Client: My target is methylated-DNA--protein-cysteine methyltransferase, possibly just one domain of it: MKPALREQILTIIAEIPAGRVTTYGRIAAMTDGGTPRLVARALRDLPEGHDLPWFRVITASRRLADHPGAVEQRARLVSEGVLFDGGGRVASEILWP

My starting antibody Fv is: VH: QVQLVQSGAEVKKPGSSVKVSCKASGGTVRRQPVSWVRQAPGQGLEWMGWIWPLFGLTNYAQKFQGRVIITADESSNTAYMELNSLKSEDTAVYYCAKEPEPKSPNSGYRSTGIFDIWGQGTMVTVSS VL: DIVLTQTPLSLPVSLGDQASISCRSSQSLLADDGNTYLHWYLQKPGQSPKLLIYKVSNRASGVPDRFSGSGSGTDFTLKISRVEAEDLGVYFCSQVNSRLRFTFGAGTKLELK

Here is the predicted structure of the unmutated complex.
Amino acid sequence: MKPALREQILTIIAEIPAGRVTTYGRIAAMTDGGTPRLVARALRDLPEGHDLPWFRVITASRRLADHPGAVEQRARLVSEGVLFDGGGRVASEILWP
Amino acid sequence: QVQLVQSGAEVKKPGSSVKVSCKASGGTVRRQPVSWVRQAPGQGLEWMGWIWPLFGLTNYAQKFQGRVIITADESSNTAYMELNSLKSEDTAVYYCAKEPEPKSPNSGYRSTGIFDIWGQGTMVTVSS
Amino acid sequence: DIVLTQTPLSLPVSLGDQASISCRSSQSLLADDGNTYLHWYLQKPGQSPKLLIYKVSNRASGVPDRFSGSGSGTDFTLKISRVEAEDLGVYFCSQVNSRLRFTFGAGTKLELK
Repeated sequence: MKPALREQILTIIAEIPAGRVTTYGRIAAMTDGGTPRLVARALRDLPEGHDLPWFRVITASRRLADHPGAVEQRARLVSEGVLFDGGGRVASEILWP
Repeated sequence: QVQLVQSGAEVKKPGSSVKVSCKASGGTVRRQPVSWVRQAPGQGLEWMGWIWPLFGLTNYAQKFQGRVIITADESSNTAYMELNSLKSEDTAVYYCAKEPEPKSPNSGYRSTGIFDIWGQGTMVTVSS
Repeated sequence: DIVLTQTPLSLPVSLGDQASISCRSSQSLLADDGNTYLHWYLQKPGQSPKLLIYKVSNRASGVPDRFSGSGSGTDFTLKISRVEAEDLGVYFCSQVNSRLRFTFGAGTKLELK
């Protein structure tokens, strides 16, 4: 991944407000040539000790991606006031932007 | 740098309970899950459950559901595993284990599910 | 729960041999983030397990480069290019899922012929 694209992705992630979420695809659409897969890769490769709100990025179906961090992700979003329905989805009204 | 130090060996009778402690130093029991893993003599590793004090969460392996209680005392930086209704097949070494701590106190460090830090183990012998 | 099957259960070697240990899972371990959360541990006699390899192929700190991990999906391999005496012990593969639940393989004992 080109360094400029990676920096665009990380800048967008840093801007997601508390209590809001966005999707891999929405982030990608805000970049020059990004894709959902490249966004996922940028999140996967975050350095140890980062402060980025990785947990505010969810799938297009408004569910959490299946990975070991999902337990933490849910817990952090709940602490910010995010509600999940019985199917594990968040409301479309909290999608950012 | 993080160390986990466990309580000493115990000999128990069938039907009794055991509570093993796991004290952390150089780190905290709060921010990452503290897991308990056991190993019967000559056998493999068996995950029992974890506690994640930061979020007030616990998770137990189905085999131990109803018999195991995992707790933590943040003021003493100590996690505990209590196993009830002991049987001879519960004779094992019991380990606590955890992931590396994030460098930032409020970091969004994502769990990878590695046990990089292990206690020294606690032998629990259940015999009549 | 995900079952991990290790083969062989016992692996007799001479020092200097190459060793290869297999771990197969009952379902794909590829997570939605593109990582595969398959890890390897070494337990020497009388010691706690130690992390050796994480996420298939990444060596933990202080692990010699004679250890390598590979694989994808359901099929994974740990290789030791030249076995040394300090490598003897039991090797376990481990997986973690999206509910942060763990399972281990039964172990492979690496021992001298």

Where is the site?

Consultant: It spans roughly L43 to F55 and A65 to R76, mixing helices and loops. I number each chain sequentially and label antibody residues heavy or light; unlabelled ones are the target's. All structures and binding outcomes here are predictions, with no measured affinities behind them.

Client: What happens with heavy S111M, light D32M and light N97I together?

Consultant: Predicted affinity is far lower, and the mutant has no reliable pose. In the parent sequence, light D32 lies against A65 and hydrogen-bonds to the D66 backbone, while the other two only graze the area around P68. No single replacement can be blamed.

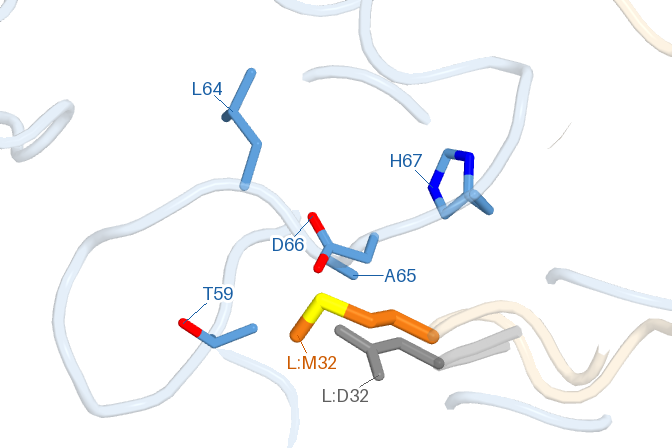
Light D32M is overlaid on the earlier pose near A65, D66 and H67, with the old side chain gray, the new one orange and target residues blue. Each close-up shows one of several predicted models, with close polar atoms joined by dashes; the discussion ignores those that don't recur across predictions.

Client: And heavy S107G?

Consultant: It is predicted to bind much worse, with no dependable pose. This CDR-H3 serine only brushes G49, H50 and D51, so contacts explain little. Glycine may make the loop too flexible.

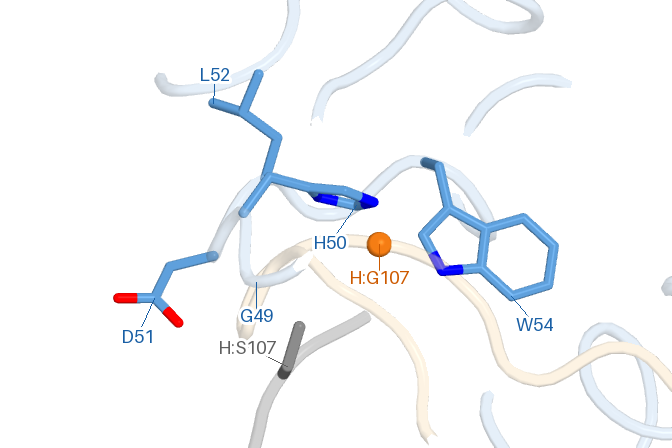
Heavy S107G is overlaid on the earlier pose near G49, H50 and D51.

Client: What about heavy P102S?

Consultant: The predicted effect is positive, and this becomes the parent sequence. Neither residue touches the target steadily. Removing proline's backbone constraint may let CDR-H3 settle more comfortably.

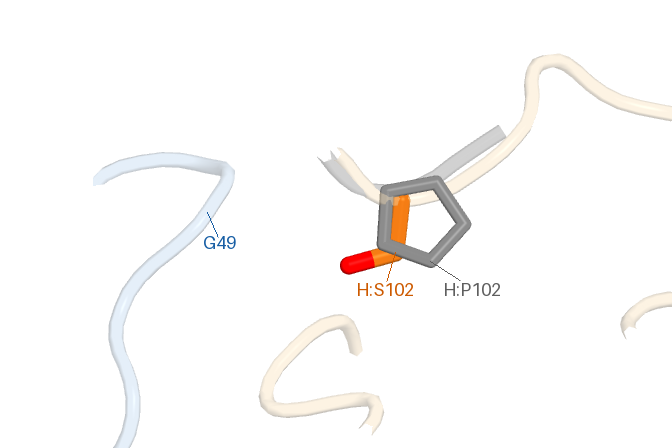
Heavy P102S is shown with target G49.

Client: Suppose we combine heavy R110M, light V96M and light S98L?

Consultant: That underperforms badly in silico and yields no trustworthy pose. Beforehand, heavy R110 rests on W54, light V96 on P68, and light S98 on H67 and D66, hydrogen-bonding to the latter. Leucine cannot make that side-chain bond, though any of the three could be responsible.

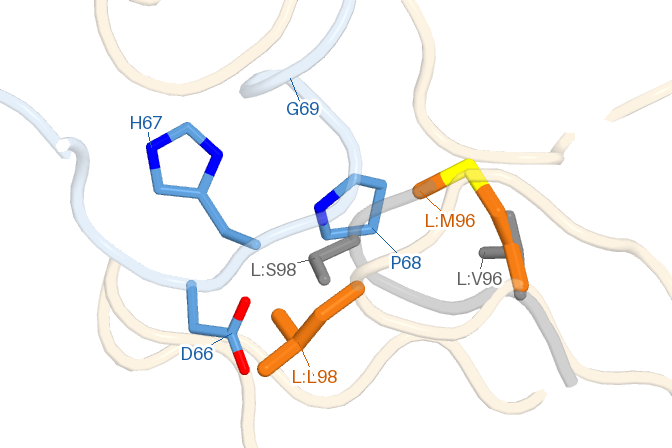
Light S98L and V96M are overlaid on the earlier pose near D66, H67 and P68.

Client: How do heavy G108L, heavy Y109R and light G34R fare?

Consultant: Predicted affinity is about the same, so the parent sequence stays. Heavy L108 keeps a backbone bond to H50 and adds contacts with D51 and W54, while heavy R109 forms a salt bridge with E48. However, light R34 sits near the similarly charged R37, and heavy S104 loses its hydrogen bond to D51. Gains and losses may cancel.

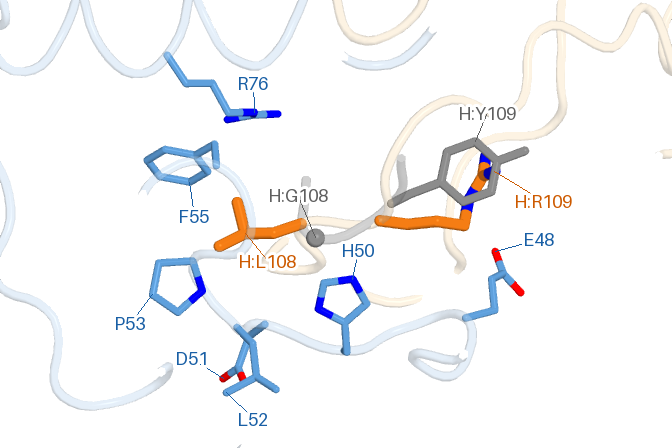
Heavy G108L and Y109R are shown with E48, H50 and D51.

Client: And heavy N106F and heavy G108S with light L100Y?

Consultant: The predicted effect is strongly negative, and the pose becomes uncertain. The original residues respectively touch D51, bond through the backbone to H50, and lean on V71. All three grow, so crowding is possible, but I cannot locate it.

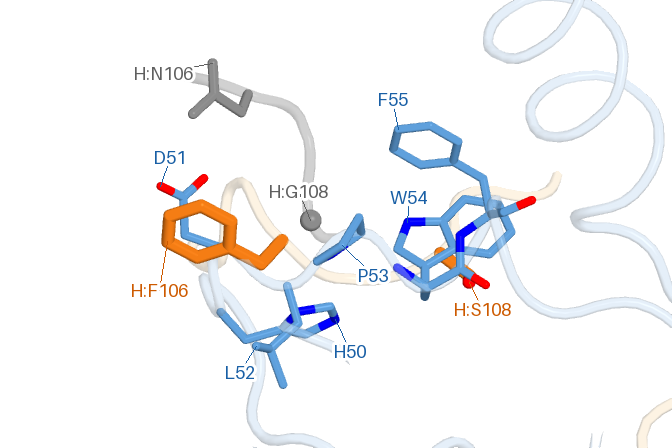
Heavy N106F and G108S are overlaid on the earlier pose near H50, D51 and W54.

Client: What of heavy W52I, heavy R110T and light S98N?

Consultant: This mutant is predicted to bind far worse, without a credible pose. Heavy W52 normally covers V71 and E72 with a broad ring that isoleucine cannot match. The heavy R110 contact with W54 and the light S98 bond to D66 are also at stake, so the cause is unresolved.

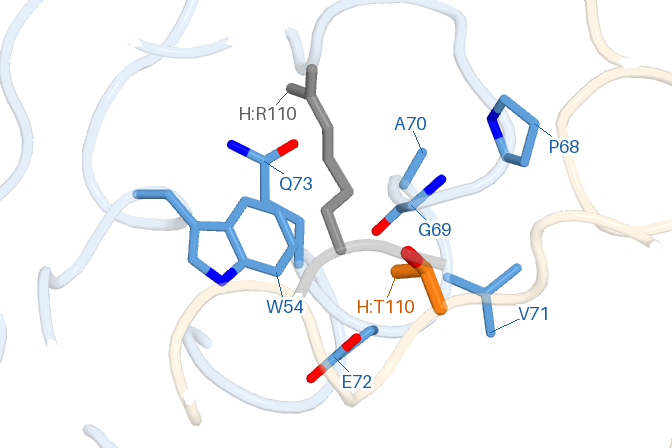
Heavy R110T is overlaid on the earlier pose near W54, G69 and E72.

Client: How about light A31I alone?

Consultant: Predicted affinity is lower. Isoleucine still touches H67, but light D32 loses its A65 contact and one hydrogen bond to the D66 backbone, and light D33 leaves H67. The branched side chain probably displaces its CDR-L1 neighbours.

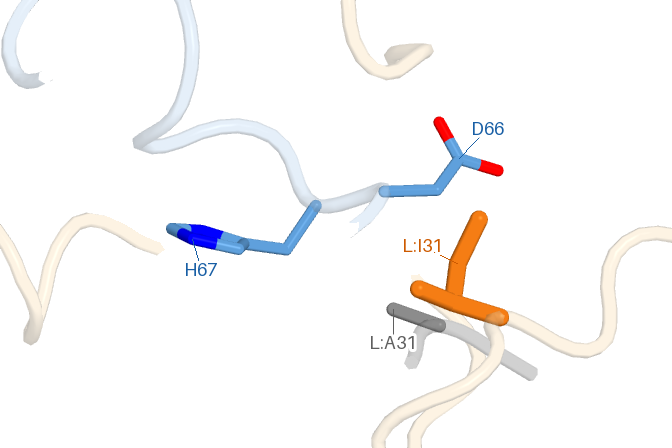
Light A31I is shown with D66 and H67.

Client: What does heavy F55R do?

Consultant: It underperforms by a wide margin in silico, with no convincing pose. This CDR-H2 phenylalanine lies along E72, A75 and R76 on a target helix. Arginine could in principle pair with E72, but it gives up the nonpolar ring and may be repelled by R76.

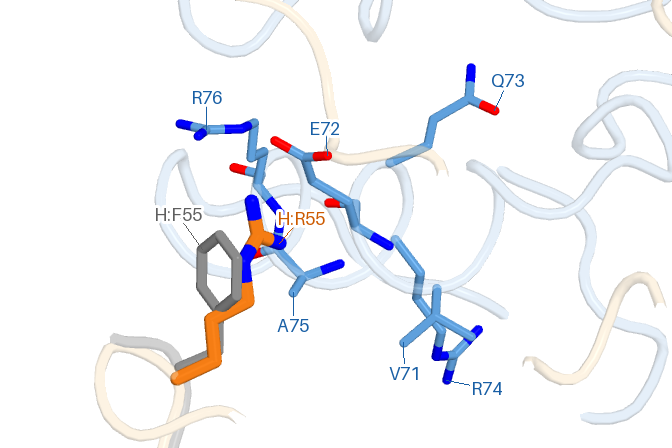
Heavy F55R is overlaid on the earlier pose near E72, A75 and R76.

Client: And light Y37E?

Consultant: Predicted affinity is much lower, and no clear pose emerges. The tyrosine sits against P68, and aromatic rings pair well with proline. Glutamate would put a charge by that nonpolar surface, which probably suits it poorly.

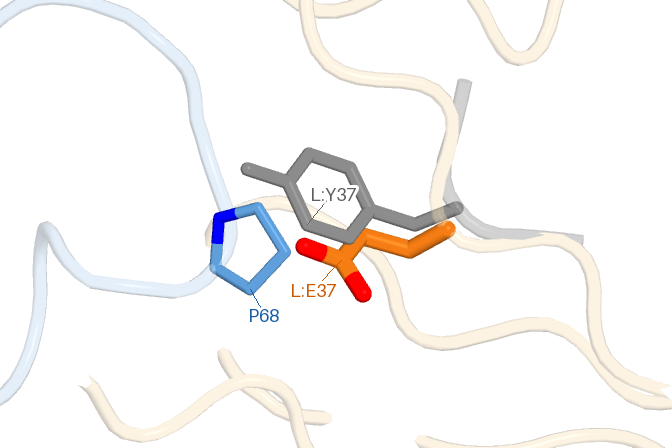
Light Y37E is overlaid on the earlier pose beside P68.

Client: What comes of light L100G?

Consultant: The predicted effect is large and negative. This CDR-L3 leucine nestles against V71, which glycine hardly reaches. The lost hydrophobic contact is a likely reason, perhaps along with a looser loop.

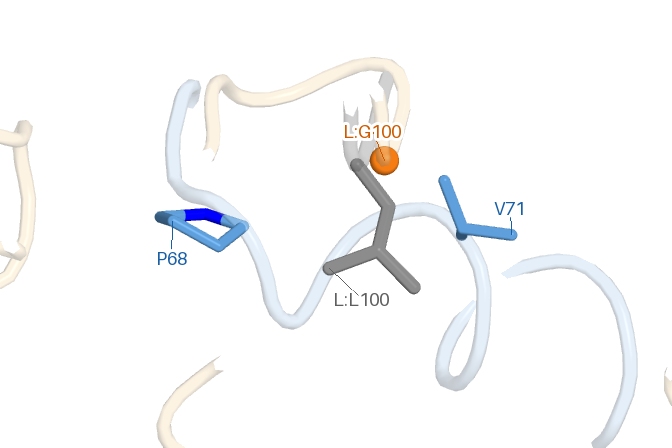
Light L100G is shown with P68 and V71.

Client: And heavy N106A?

Consultant: It is predicted to bind worse. The asparagine's contact with D51 goes, as does the heavy S104 bond to D51. Alanine makes a backbone hydrogen bond to R76, and heavy S107 picks up D51 and W54, but this rearrangement apparently does not compensate.

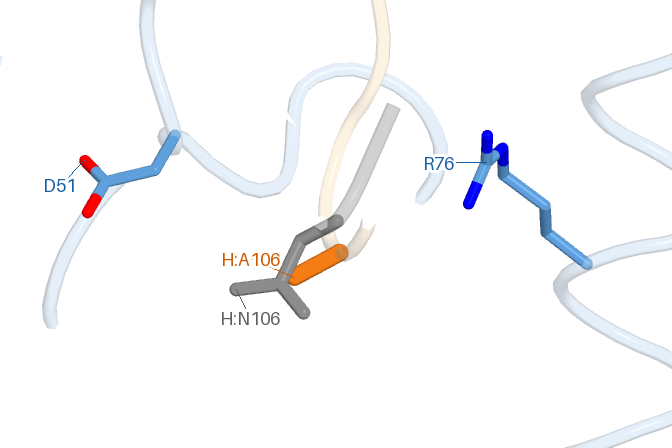
Heavy N106A is shown with D51 and R76.

Client: What about heavy N106Y, heavy G113Y and light N97T?

Consultant: This mutant outperforms in silico and becomes the parent sequence. Where asparagine met only D51, heavy Y106 spreads across D51 to F55 and reaches R76. Heavy Y113 covers P68 and G69 and hydrogen-bonds to the G69 backbone, where glycine had no steady contact. Light T97 still only grazes P68.

CDR-H3 also shifts: heavy S107 and heavy G108 gain backbone bonds to E72, while earlier links to E48, H50 and D51 are lost. The added aromatic surface plausibly helps, but no replacement is isolated, and the earlier mutant containing heavy N106F shows that a ring there is no guarantee.

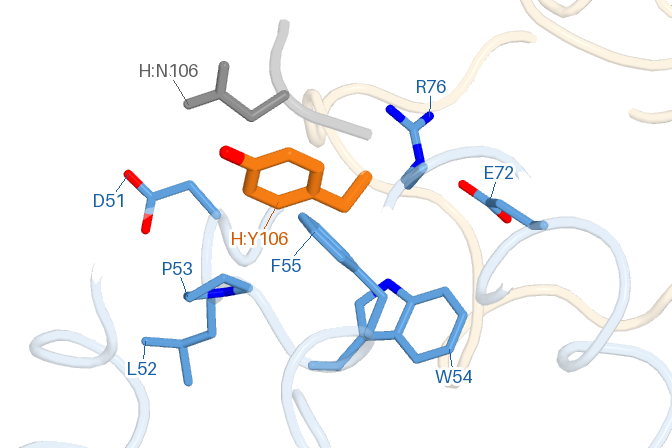
Heavy N106Y is shown with D51, P53, W54, F55 and R76, with the old binder overlaid on the new pose.

Client: How does light D32E compare?

Consultant: The predicted effect is about neutral, so it is not kept. Glutamate preserves both hydrogen bonds to the D66 backbone, along with the unfavourable nearness of two negative charges. Its A65 contact lapses, as does heavy Y113's packing against G69, at no evident cost.

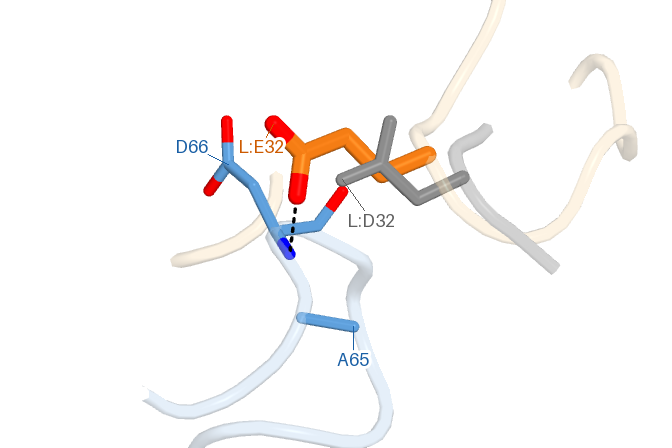
Light D32E is shown with A65 and D66.

Client: And light L100I?

Consultant: It underperforms in silico. Isoleucine keeps V71 and adds P68, but heavy W50 loses V71, heavy R110 loses H50, and heavy Y113 no longer rests on G69. Branching nearer the backbone may disturb how the two chains meet the target.

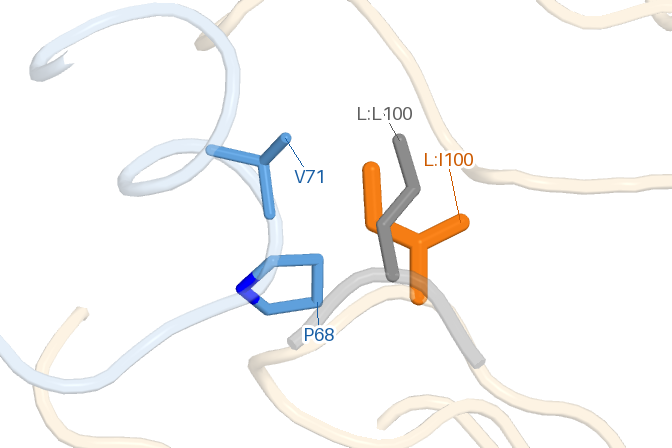
Light L100I is shown with P68 and V71.

Client: What about heavy R110S, light D32E and light R99S together?

Consultant: Predicted affinity is essentially unchanged, and the parent sequence stands. Heavy R110 by now lies against P47, E48 and H50, whereas serine only skims L46 and H50. Light E32 keeps the aspartate's contacts, and light position 99 hardly meets V71 either way. Neither arginine seems essential in this setting.

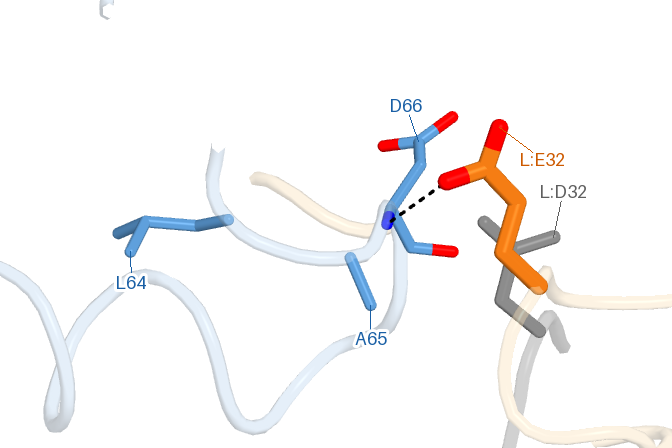
Light D32E is shown with L64, A65 and D66.

Client: Which design comes out best overall?

Consultant: The one carrying heavy P102S, heavy N106Y, heavy G113Y and light N97T. It is predicted to bind better than the start, with moderate confidence in its interface. Its sequence is: VH: QVQLVQSGAEVKKPGSSVKVSCKASGGTVRRQPVSWVRQAPGQGLEWMGWIWPLFGLTNYAQKFQGRVIITADESSNTAYMELNSLKSEDTAVYYCAKEPESKSPYSGYRSTYIFDIWGQGTMVTVSS VL: DIVLTQTPLSLPVSLGDQASISCRSSQSLLADDGNTYLHWYLQKPGQSPKLLIYKVSNRASGVPDRFSGSGSGTDFTLKISRVEAEDLGVYFCSQVTSRLRFTFGAGTKLELK

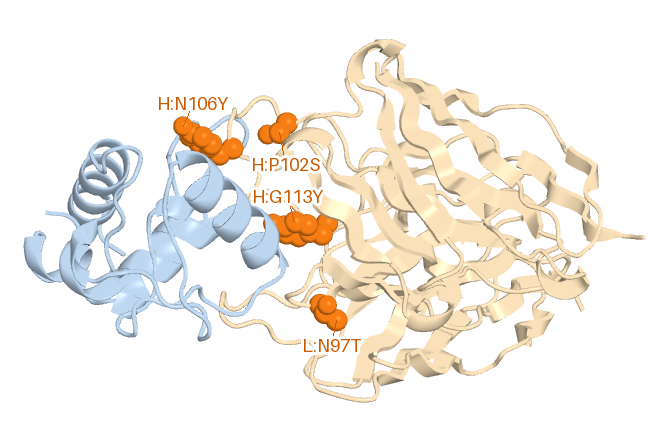
The final complex is shown with the target pale blue, the binder pale orange and the side chains that differ from the start as orange spheres.

Client: So what does this target want from a binder?

Consultant: The predictions favor aromatic and nonpolar cover from P68 to R76. Single replacements support phenylalanine at heavy 55 against E72, A75 and R76, tyrosine at light 37 against P68, and leucine at light 100 against V71. Heavy W50 and heavy W52 also cover V71, though neither is changed alone.

In CDR-H3, they favor serine at heavy 102 and, as part of a group, tyrosines at heavy 106 and 113, facing D51 to F55 and P68 to G69. In the final model, heavy S107 and heavy Y109 hydrogen-bond to E72 and Y24 respectively. Near D66 and H67, a small residue suits light 31, either acidic residue serves at light 32, and light S98 supplies another hydrogen bond.

The predictions argue against arginine or glutamate in place of the rings at heavy 55 and light 37 respectively, glycine at heavy 107 or light 100, alanine at heavy 106, and isoleucine at light 31 or 100, where it costs other residues their contacts.